# Side-chain replacements in an antibody Fv against a putative pterin-4-alpha-carbinolamine dehydratase

The starting design was an antibody Fv that lay across a helix and neighbouring loops of a putative pterin-4-alpha-carbinolamine dehydratase from Pseudomonadota. Nothing was measured in the laboratory: all structures and outcomes were computational predictions.

Target sequence: MMQKLNSTQVAEMLFTLPGWSHDAQRESISRTYVFADFMQAFAFMTQIAMAAEKHNHHPEWSNVYNRVSITWTTHDVNGLSGNDIAMAQLCDRACAAYAQASSST

Starting design: VH: EVQLVQSGAEVKKPGASVKVSCKASGYTFTPYLMHWVRQAPGQGLEWIGYILPRNGNTTYRRKFQGRVTMTADTSTSTVYMELSSLRSEDTAVYYCARTLDGTDAMGYWGQGTLVTVSS VL: DVQVTQSPSSLSASVGDRVTITCRSSQSLSYGGGNSDLSWYLHKPGKAPQLLIYEASKRASGVPDRFSGSGSGTDFTLTISSLQPEDFATYYCQQSLTTVWTFGQGTKVEIK

Co-folded model of the target and the binder:
């Protein structure tokens, strides 16, 4: 069962997500990723979309060319849950693969 | 036994800053949020914000954003709350508080620190 | 910010009376599993606040069983079944649903 994180848990879990911003009034976490081009941004979004469907937890997000902005929150618990943290961590891992590919010289 | 011991009373002039300390003992300091709450004379309780000592993460109520700074010294198990640009309405008793394990309920409280702002 | 509003602002009562204080939130405080992010505190002048009830209905350790909390969603109640001399104080509800916390304005319980 999905459970709401209390304030201590949120503060602890955000430690593992240094690139993410916490909206304390809405209880959401957000990050903007910048890719080399649209193809990388779209590939990243496709990967996250498949993971979101597999975990039955979906983001609020937008894309403009090479930028992807992602927000996680859990409406069923009126706050943040472990699912939001897990998906944010998954986003960071998926993005790292593209950064490595972009930085190959 | 959880204990929170605060610094003594302060008298300040408008425009000054005040820094109140809260020394924790009886538990592992770093993984627990420290909250700050105040009560002005004739007013109710007002939540100010918190700090997580482990990583310095803070959250402040919007009315205090830009005037309040919370810091933690893990070597002394002490949290500090600094309020700047003091006004007469900042006259209050300031409390530090820690939650009960696994909850968002403030079960452990410091004794309070009176801050008086007068011209 | 989520607002919580108490009623009444003050009341007069005698030792032995049943006292009821209500707290209404501007939005639901439920977070699943029948739990609500609402706490009740007692505060006397010159003393630190004391936690009475958390998660709407759970009594904190050492709190007498004459204190009980009930309610869910947006409407909550603190009940003192038989008021004692030490219970004359100001009572506050507090929401912890969001990271920014808010207190009710307080209910002063005075001796009649």
């Amino acid at each position: 069962m999905m459970q709401k994180l209390n304030s201590t848990q949120v503060a602890e879990m955000l430690f593992t997500l240094p690139g993410w911003s916490h909206d304390a009034q809405r209880e959401s976490i957000s990050r903007t990723y910048v890719f080399a081009d649209f193809m990388q941004a779209f590939a990243f979004m496709t990967q996250i979309a498949m993971a979101a469907e597999k975990h039955n937890h979906h983001p609020e997000w937008s894309n403009v060319y090479n930028r992807v902005s992602i927000t996680w929150t859990t409406h069923d618990v009126n706050g943040l849950s472990g699912n939001d943290i897990a998906m944010a961590q998954l986003c960071d891992r998926a993005c790292a693969a593209y950064a490595q590919a972009s930085s190959s010289t | 036994e959880v204990q929170l011991v605060q610094s003594g009373a302060e008298v300040k002039k408008p425009g000054a800053s005040v820094k109140v300390s809260c020394k924790a003992s009886g538990y592992t300091f770093t993984p627990y949020l420290m909250h700050w709450v105040r009560q002005a004379p004739g007013q109710g309780l007002e939540w100010i914000g918190y700090i997580l000592p482990r990583n310095g993460n803070t959250t402040y109520r919007r009315k205090f954003q830009g005037r309040v700074t919370m810091t933690a010294d893990t070597s002394t198990s002490t949290v500090y709350m600094e309020l700047s640009s003091l006004r007469s309405e900042d006259t209050a008793v300031y409390y530090c508080a820690r939650t009960l394990d696994g909850t968002d309920a403030m079960g452990y409280w410091g004794q309070g620190t009176l801050v008086t702002v007068s011209s | 910010d989520v607002q919580v509003t108490q009623s009444p602002s003050s009341l007069s009562a005698s030792v032995g009376d049943r006292v009821t204080i209500t707290c209404r939130s501007s939005q639901s405080l439920s977070y699943g599993g029948g739990n609500s992010d609402l706490s009740w505190y007692l505060h006397k002048p010159g003393k630190a606040p004391q936690l009475l009830i958390y998660e709407a209905s759970k009594r904190a350790s050492g709190v007498p069983d004459r204190f009980s909390g009930s309610g869910s969603g947006t409407d909550f109640t603190l009940t003192i079944s038989s008021l004692q001399p030490e219970d004359f104080a100001t009572y506050y509800c507090q929401q912890s649903l969001t990271t920014v916390w808010t207190f009710g304005q307080g209910t002063k319980v005075e001796i009649k």

Numbering is sequential along each chain. Binder residues are marked VH or VL, and unmarked residues belong to the target.

VH covered the helix, with VH Leu33 against Ser7 and Thr8, VH Leu52 against Ala11 and Glu12, and VH Asn55 against Phe15. VH Arg54 formed a salt bridge with Glu12, and VH Asp104 hydrogen-bonded to Ser7. In VL, CDR-L1 and VL Leu97 engaged Lys4 and Asn78, while VL Thr99 met His22, Ala24 and Glu27. Each variant was compared with the best design then available, its parent sequence.

## 1. VH Asn57→Asp

In summary, this replacement was a predicted setback, and it was dropped. VH Asn57 had only grazed Ala11, Leu14 and Phe15. The variant could not be placed reliably, so a penalty for bringing charge near this nonpolar patch remained a conjecture.

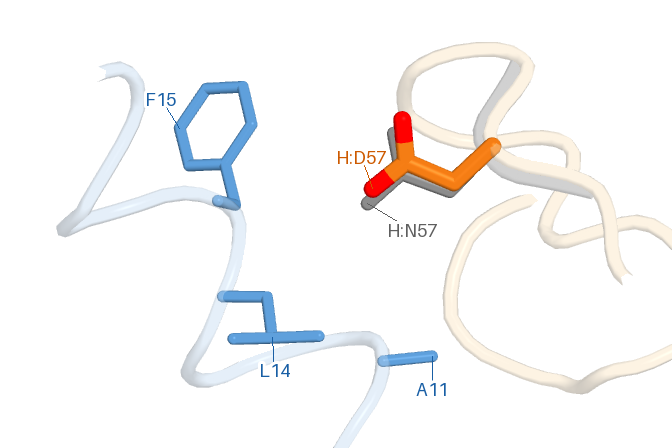
VH Asn57→Asp, laid onto the parent's pose, with the old side chain in gray, the new one in orange and target Ala11, Leu14 and Phe15 in blue. Only one of the repeated predictions is pictured each time, with dashes for its possible hydrogen bonds; a bond that most other predictions lack is treated as absent in the text.

## 2. VL Trp101→Lys

This variant was predicted to bind more tightly than the parent sequence, and took its place. Tryptophan had scarcely reached Ser7, whereas lysine hydrogen-bonded to it, suggesting that a flexible donor suited this hydroxyl better than a bulky ring. VH Tyr50 also settled against Ser7, and VL Val100 gained a backbone hydrogen bond with Ala24. VH Asp104 lost its bond to the Ser7 side chain, and VL Asp37 its salt bridge with Lys4.

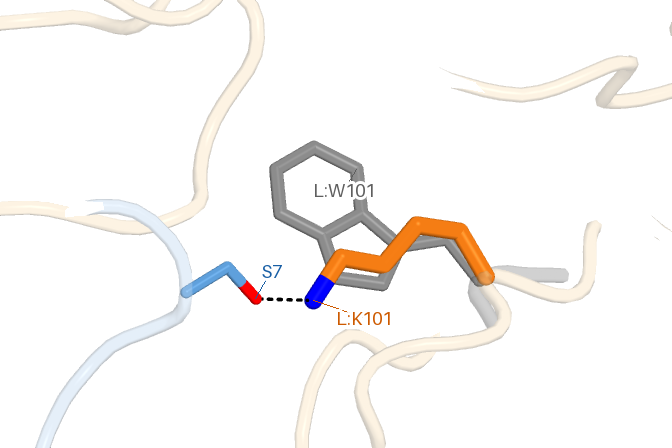
VL Trp101→Lys beside target Ser7.

## 3. VL Leu97→Tyr

The replacement did essentially nothing to predicted binding and was not kept. Both residues lay against Lys4 and bonded to it through their backbone. Tyrosine exchanged contact with Asn78 for a hydrogen bond to the Val77 backbone, while VL Ser28 lost its bond to Asn78. Gains and losses apparently balanced.

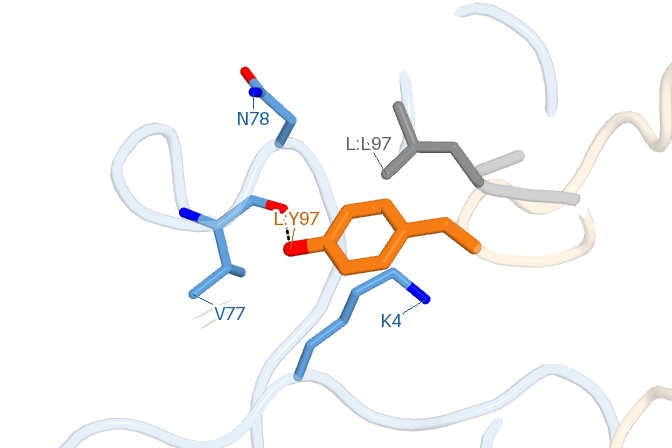
VL Leu97→Tyr with target Lys4, Val77 and Asn78.

## 4. VL Thr99→Ser

The computed result was an improvement, and serine was carried forward. It preserved the hydrogen bonds to Glu27 and the Ala24 backbone but no longer pressed against His22. Removing threonine's methyl group may have relieved crowding while leaving the useful hydroxyl in place.

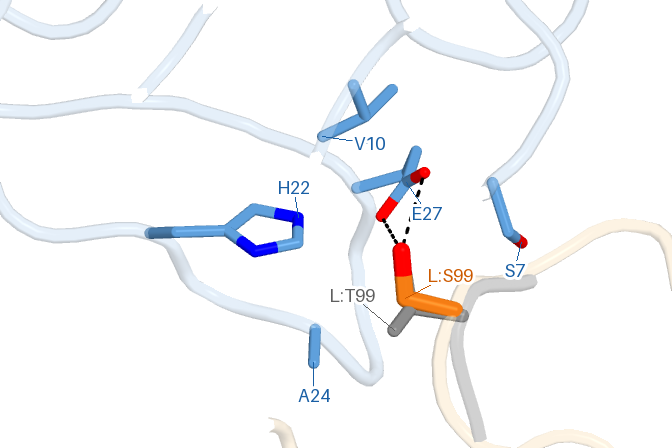
VL Thr99→Ser with target His22, Ala24 and Glu27 among its neighbours.

## 5. VH Asn55→Phe, VL Ser30→Gly and VL Tyr31→Lys

The modelled complex was tighter than that of the parent sequence, and all three replacements were adopted. VH Phe55 lay against Glu12 and Phe15, and VH Asn57 took over the hydrogen bond to the Ala11 backbone. VL Gly30 lacked the serine's backbone bond to Asn78. VL Lys31 rested on Asn78, whereas tyrosine had rested on Lys4, and the salt bridge from VL Asp37 to Lys4 returned. No single replacement could be credited.

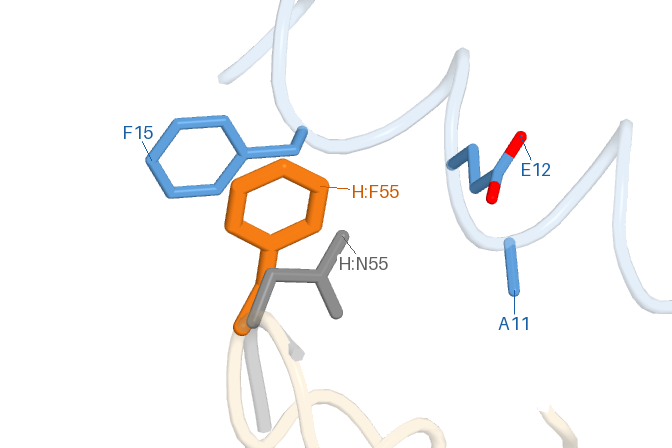
VH Asn55→Phe with target Ala11, Glu12 and Phe15.

## 6. VH Thr59→His

This replacement greatly reduced predicted binding and was discarded. Threonine had only skimmed His22 and Ala24, but histidine pressed on Ala24. VL Ser99 lost its backbone bond to that residue, and VL Thr98 its hold on Gln25, suggesting that the larger ring disturbed the fit between CDR-L3 and the target loop.

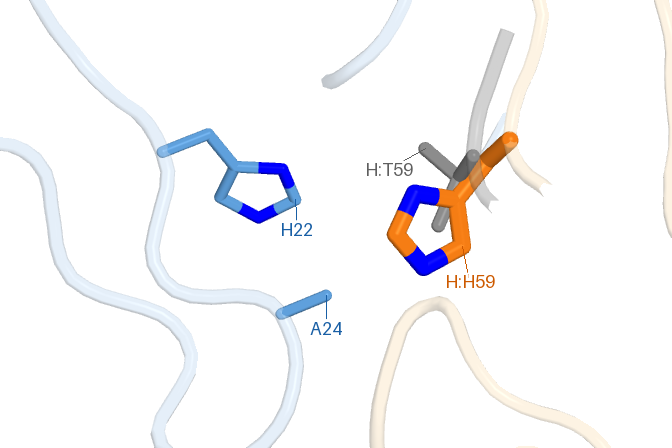
VH Thr59→His with target His22 and Ala24.

## 7. VH Leu52→Phe, VH Thr59→Asn and VL Asp37→Met

Together these were a large predicted setback, and none was retained. VH Phe52 extended the leucine's contacts to Thr8, and VH Asn59 remained marginal to His22 and Ala24. VL Met37 touched Lys4 but could not form aspartate's salt bridge, and VL Thr98 lost its bonds to the backbone of Ala24 and Gln25. The lost polar contacts were a plausible cause, although the replacements were not separated.

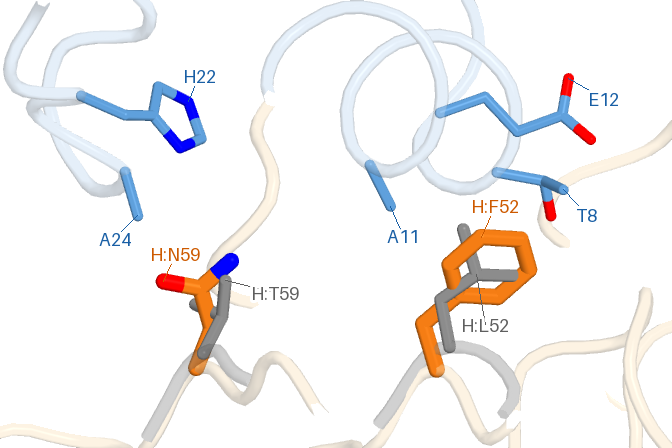
VH Leu52→Phe and VH Thr59→Asn with target Thr8, Ala11, Glu12, His22 and Ala24.

## 8. VH Phe55→Asn, VL Gly32→Ser and VL Val100→Thr

This variant was expected to bind about as tightly as the parent sequence, which stayed in place. VH Asn55 reclaimed the bond to the Ala11 backbone from VH Asn57, and VL Ser32 found no lasting contact. VL Thr100 still lay against Ala24 and Gln25 but lacked valine's backbone bond. Unless the effects cancelled, an aromatic ring at VH position 55 was dispensable.

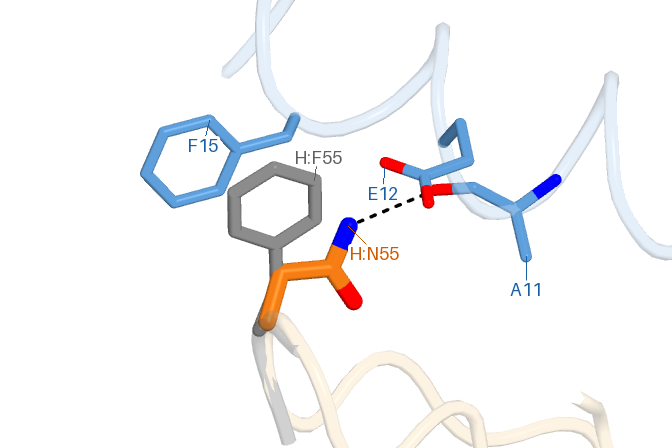
VH Phe55→Asn with target Ala11, Glu12 and Phe15.

## 9. VH Leu33→Asp

Predicted binding fell sharply, and leucine was kept. Aspartate hydrogen-bonded to Asn6 and Thr8 but gave up leucine's contact with Ser7. Further away, VL Asp1 and VL Thr98 lost bonds to the Ala24–Gln25 loop. The new hydrogen bonds probably did not repay the cost of stripping water from a carboxylate.

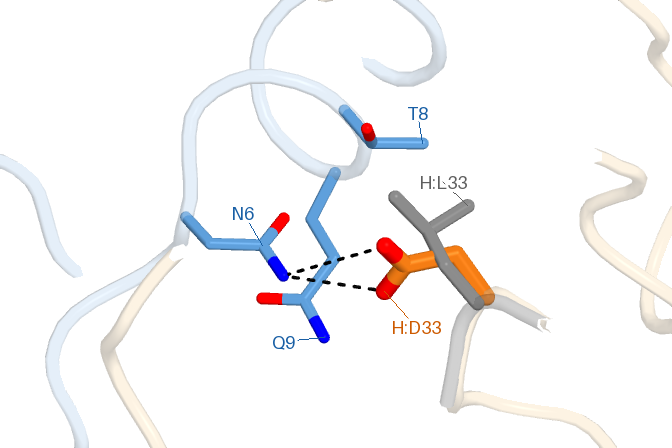
VH Leu33→Asp with target Asn6, Thr8 and Gln9, the parent laid onto the variant's pose.

## 10. VH Thr59→Ser

The prediction here was a setback, so threonine remained. Serine stayed faintly in touch with Ala24 but no longer reached His22. Such slight contacts explained little, although the poorer results with both serine and histidine suggested a preference for threonine's size and branched shape.

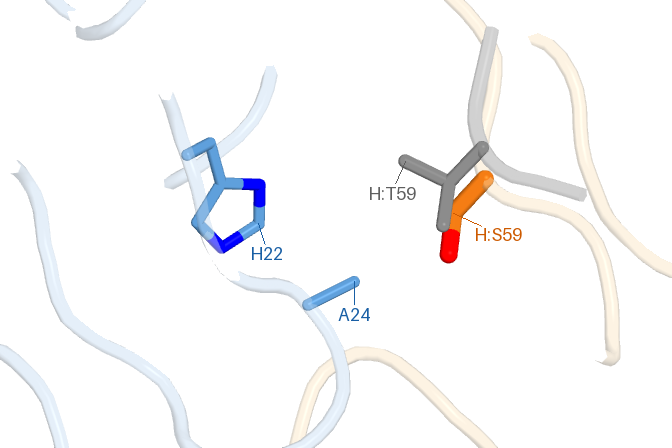
VH Thr59→Ser with target His22 and Ala24.

## 11. VH Phe55→Tyr

The modelled complex was about as tight as that of the parent sequence, and phenylalanine stayed. Either ring lay against Glu12 and Phe15, and VH Arg54 gained close contact with Glu12 in the variant. The added hydroxyl found no bonding partner on the target, consistent with its lack of effect.

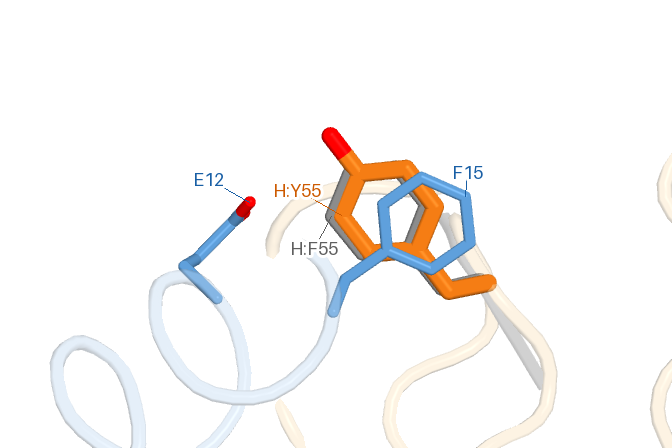
VH Phe55→Tyr with target Glu12 and Phe15.

## 12. VL Gly32→Arg

This replacement left predicted binding essentially unchanged and was not adopted. Glycine had brushed Asp76 and Val77. Despite the nearby acid, arginine made no persistent contact with the target and presumably remained in solvent.

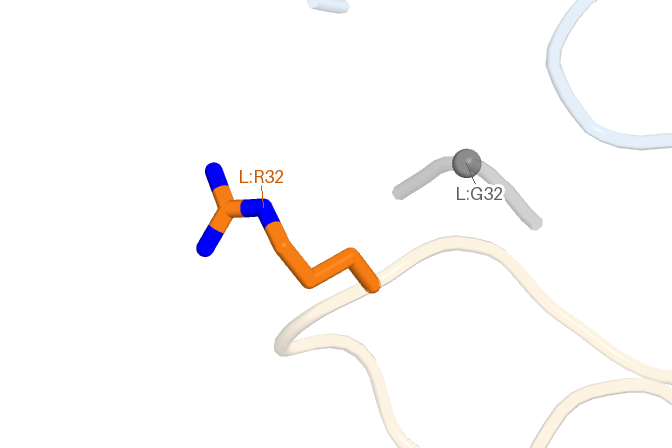
VL Gly32→Arg, the parent laid onto the variant's pose, with no target residue near enough to be drawn.

## 13. VL Gly32→Met

The computed change was neutral, and glycine was retained. Methionine made only glancing contact with Lys4, in place of glycine's with Asp76 and Val77. Tolerance of both charged and hydrophobic side chains suggested a position on the rim of the interface.

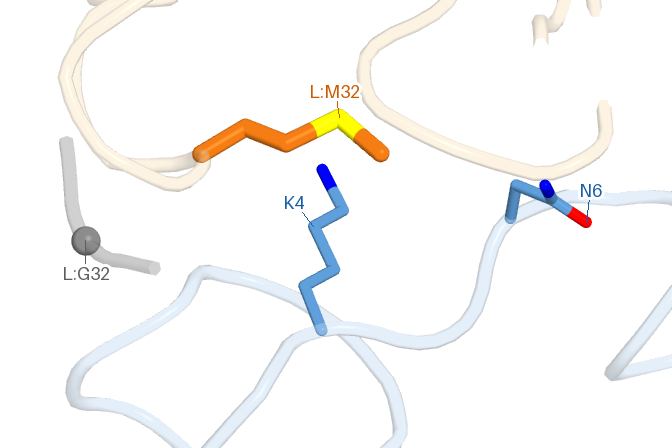
VL Gly32→Met with target Lys4 and Asn6, the parent laid onto the variant's pose.

## 14. VH Leu33→Glu, VL Ser28→Asp and VL Gly33→Glu

This variant was predicted to bind far less tightly than the parent sequence and was set aside. VH Glu33 kept contact with Ser7 and Thr8 and bonded to the Thr8 backbone. The backbone of VL Asp28 gained a bond to Asn78, VL Glu33 remained marginal to Gln3, and VL Thr98 lost its bond to Gln25. An acid at VH position 33 was the likeliest cause, given variant 9, but the other new charges could have contributed.

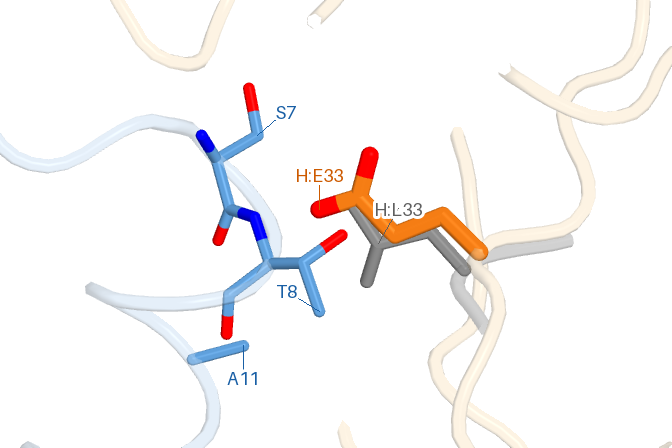
VH Leu33→Glu with target Ser7, Thr8 and Ala11.

## 15. VH Asp104→Tyr

The replacement severely reduced predicted binding and was rejected. Aspartate had rested on Asn6 and bonded to both the backbone and side chain of Ser7. A small carboxylate suits the start of a helix, where backbone NH groups are exposed, and tyrosine probably could not fill that role. No reliable pose was obtained to check this.

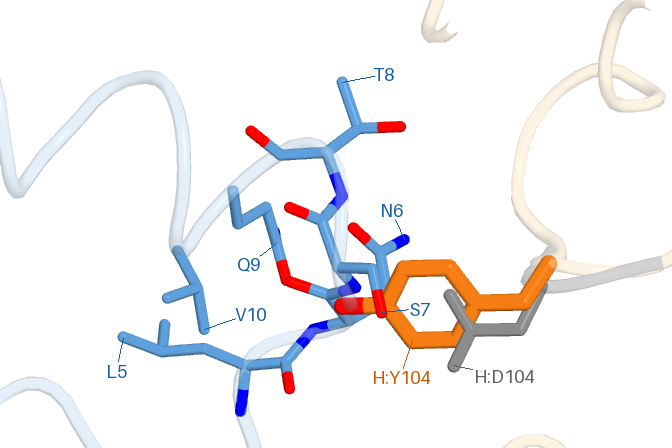
VH Asp104→Tyr, laid onto the parent's pose, with target residues Leu5 to Val10.

## 16. VL Ser99→Thr

This reversal was a predicted setback, and serine was kept. Threonine regained contact with His22, but VL Thr98 lost its bonds to the backbone of Ala24 and Gln25, and VH Tyr50 left Ser7. As in variant 4, the methyl group appeared to hinder the seating of CDR-L3.

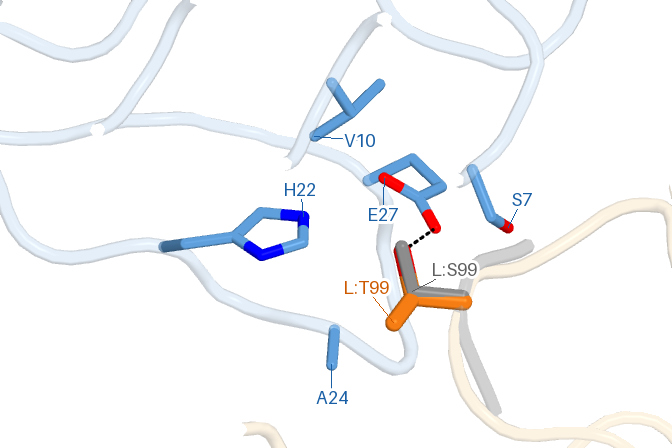
VL Ser99→Thr with target Ser7, Val10, His22, Ala24 and Glu27.

## 17. VH Leu52→Tyr

The variant was expected to bind about as tightly as the parent sequence, and leucine stayed. Tyrosine preserved the contacts with Ala11 and Glu12 and added a hydrogen bond to Glu12. That bond may have been worth little because water competes for the same carboxylate.

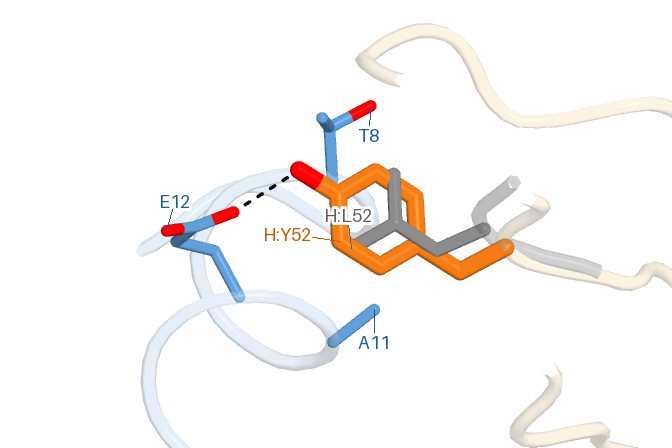
VH Leu52→Tyr with target Thr8, Ala11 and Glu12.

## The final design and the target's preferences

The best design was variant 5, predicted to bind far better than the start. It carried VH Asn55→Phe, VL Ser30→Gly, VL Tyr31→Lys, VL Thr99→Ser and VL Trp101→Lys.

Final design: VH: EVQLVQSGAEVKKPGASVKVSCKASGYTFTPYLMHWVRQAPGQGLEWIGYILPRFGNTTYRRKFQGRVTMTADTSTSTVYMELSSLRSEDTAVYYCARTLDGTDAMGYWGQGTLVTVSS VL: DVQVTQSPSSLSASVGDRVTITCRSSQSLGKGGGNSDLSWYLHKPGKAPQLLIYEASKRASGVPDRFSGSGSGTDFTLTISSLQPEDFATYYCQQSLTSVKTFGQGTKVEIK

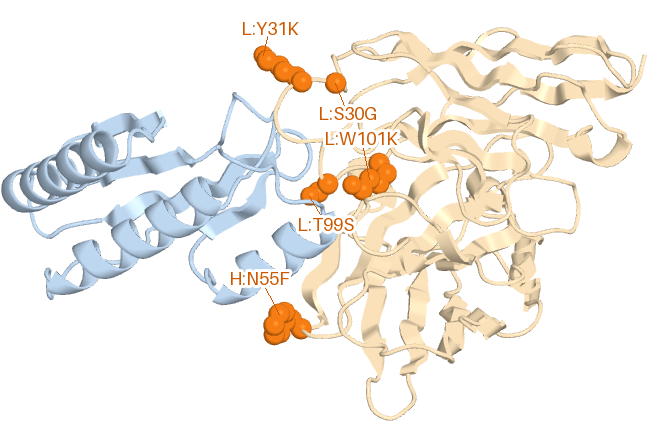
The final complex, with the target in pale blue, the binder in pale orange and side chains that differ from the start as orange spheres.

At the start of the target helix, around Ser7, the predictions favored a small acid at VH 104, nonpolar leucine at VH 33 and a flexible donor, lysine, at VL 101. At Ala24, Gln25 and Glu27, they favored a closely seated CDR-L3, with VL 98 to 100 supplying hydrogen bonds, a small serine at VL 99 and threonine nearby at VH 59. The salt bridge from VL Asp37 to Lys4 may have helped, but was never tested alone.

There was more latitude elsewhere: VH 52 and VL 97 accepted leucine or tyrosine, VH 55 phenylalanine or tyrosine, and VL 32 very different side chains. The predictions disfavored aspartate at VH 33 or VH 57, bulky rings at VH 59 or VH 104, and an extra methyl group at VL 99. Added contacts did not pay when they came at the expense of the hydrogen bonds between CDR-L3 and the target backbone.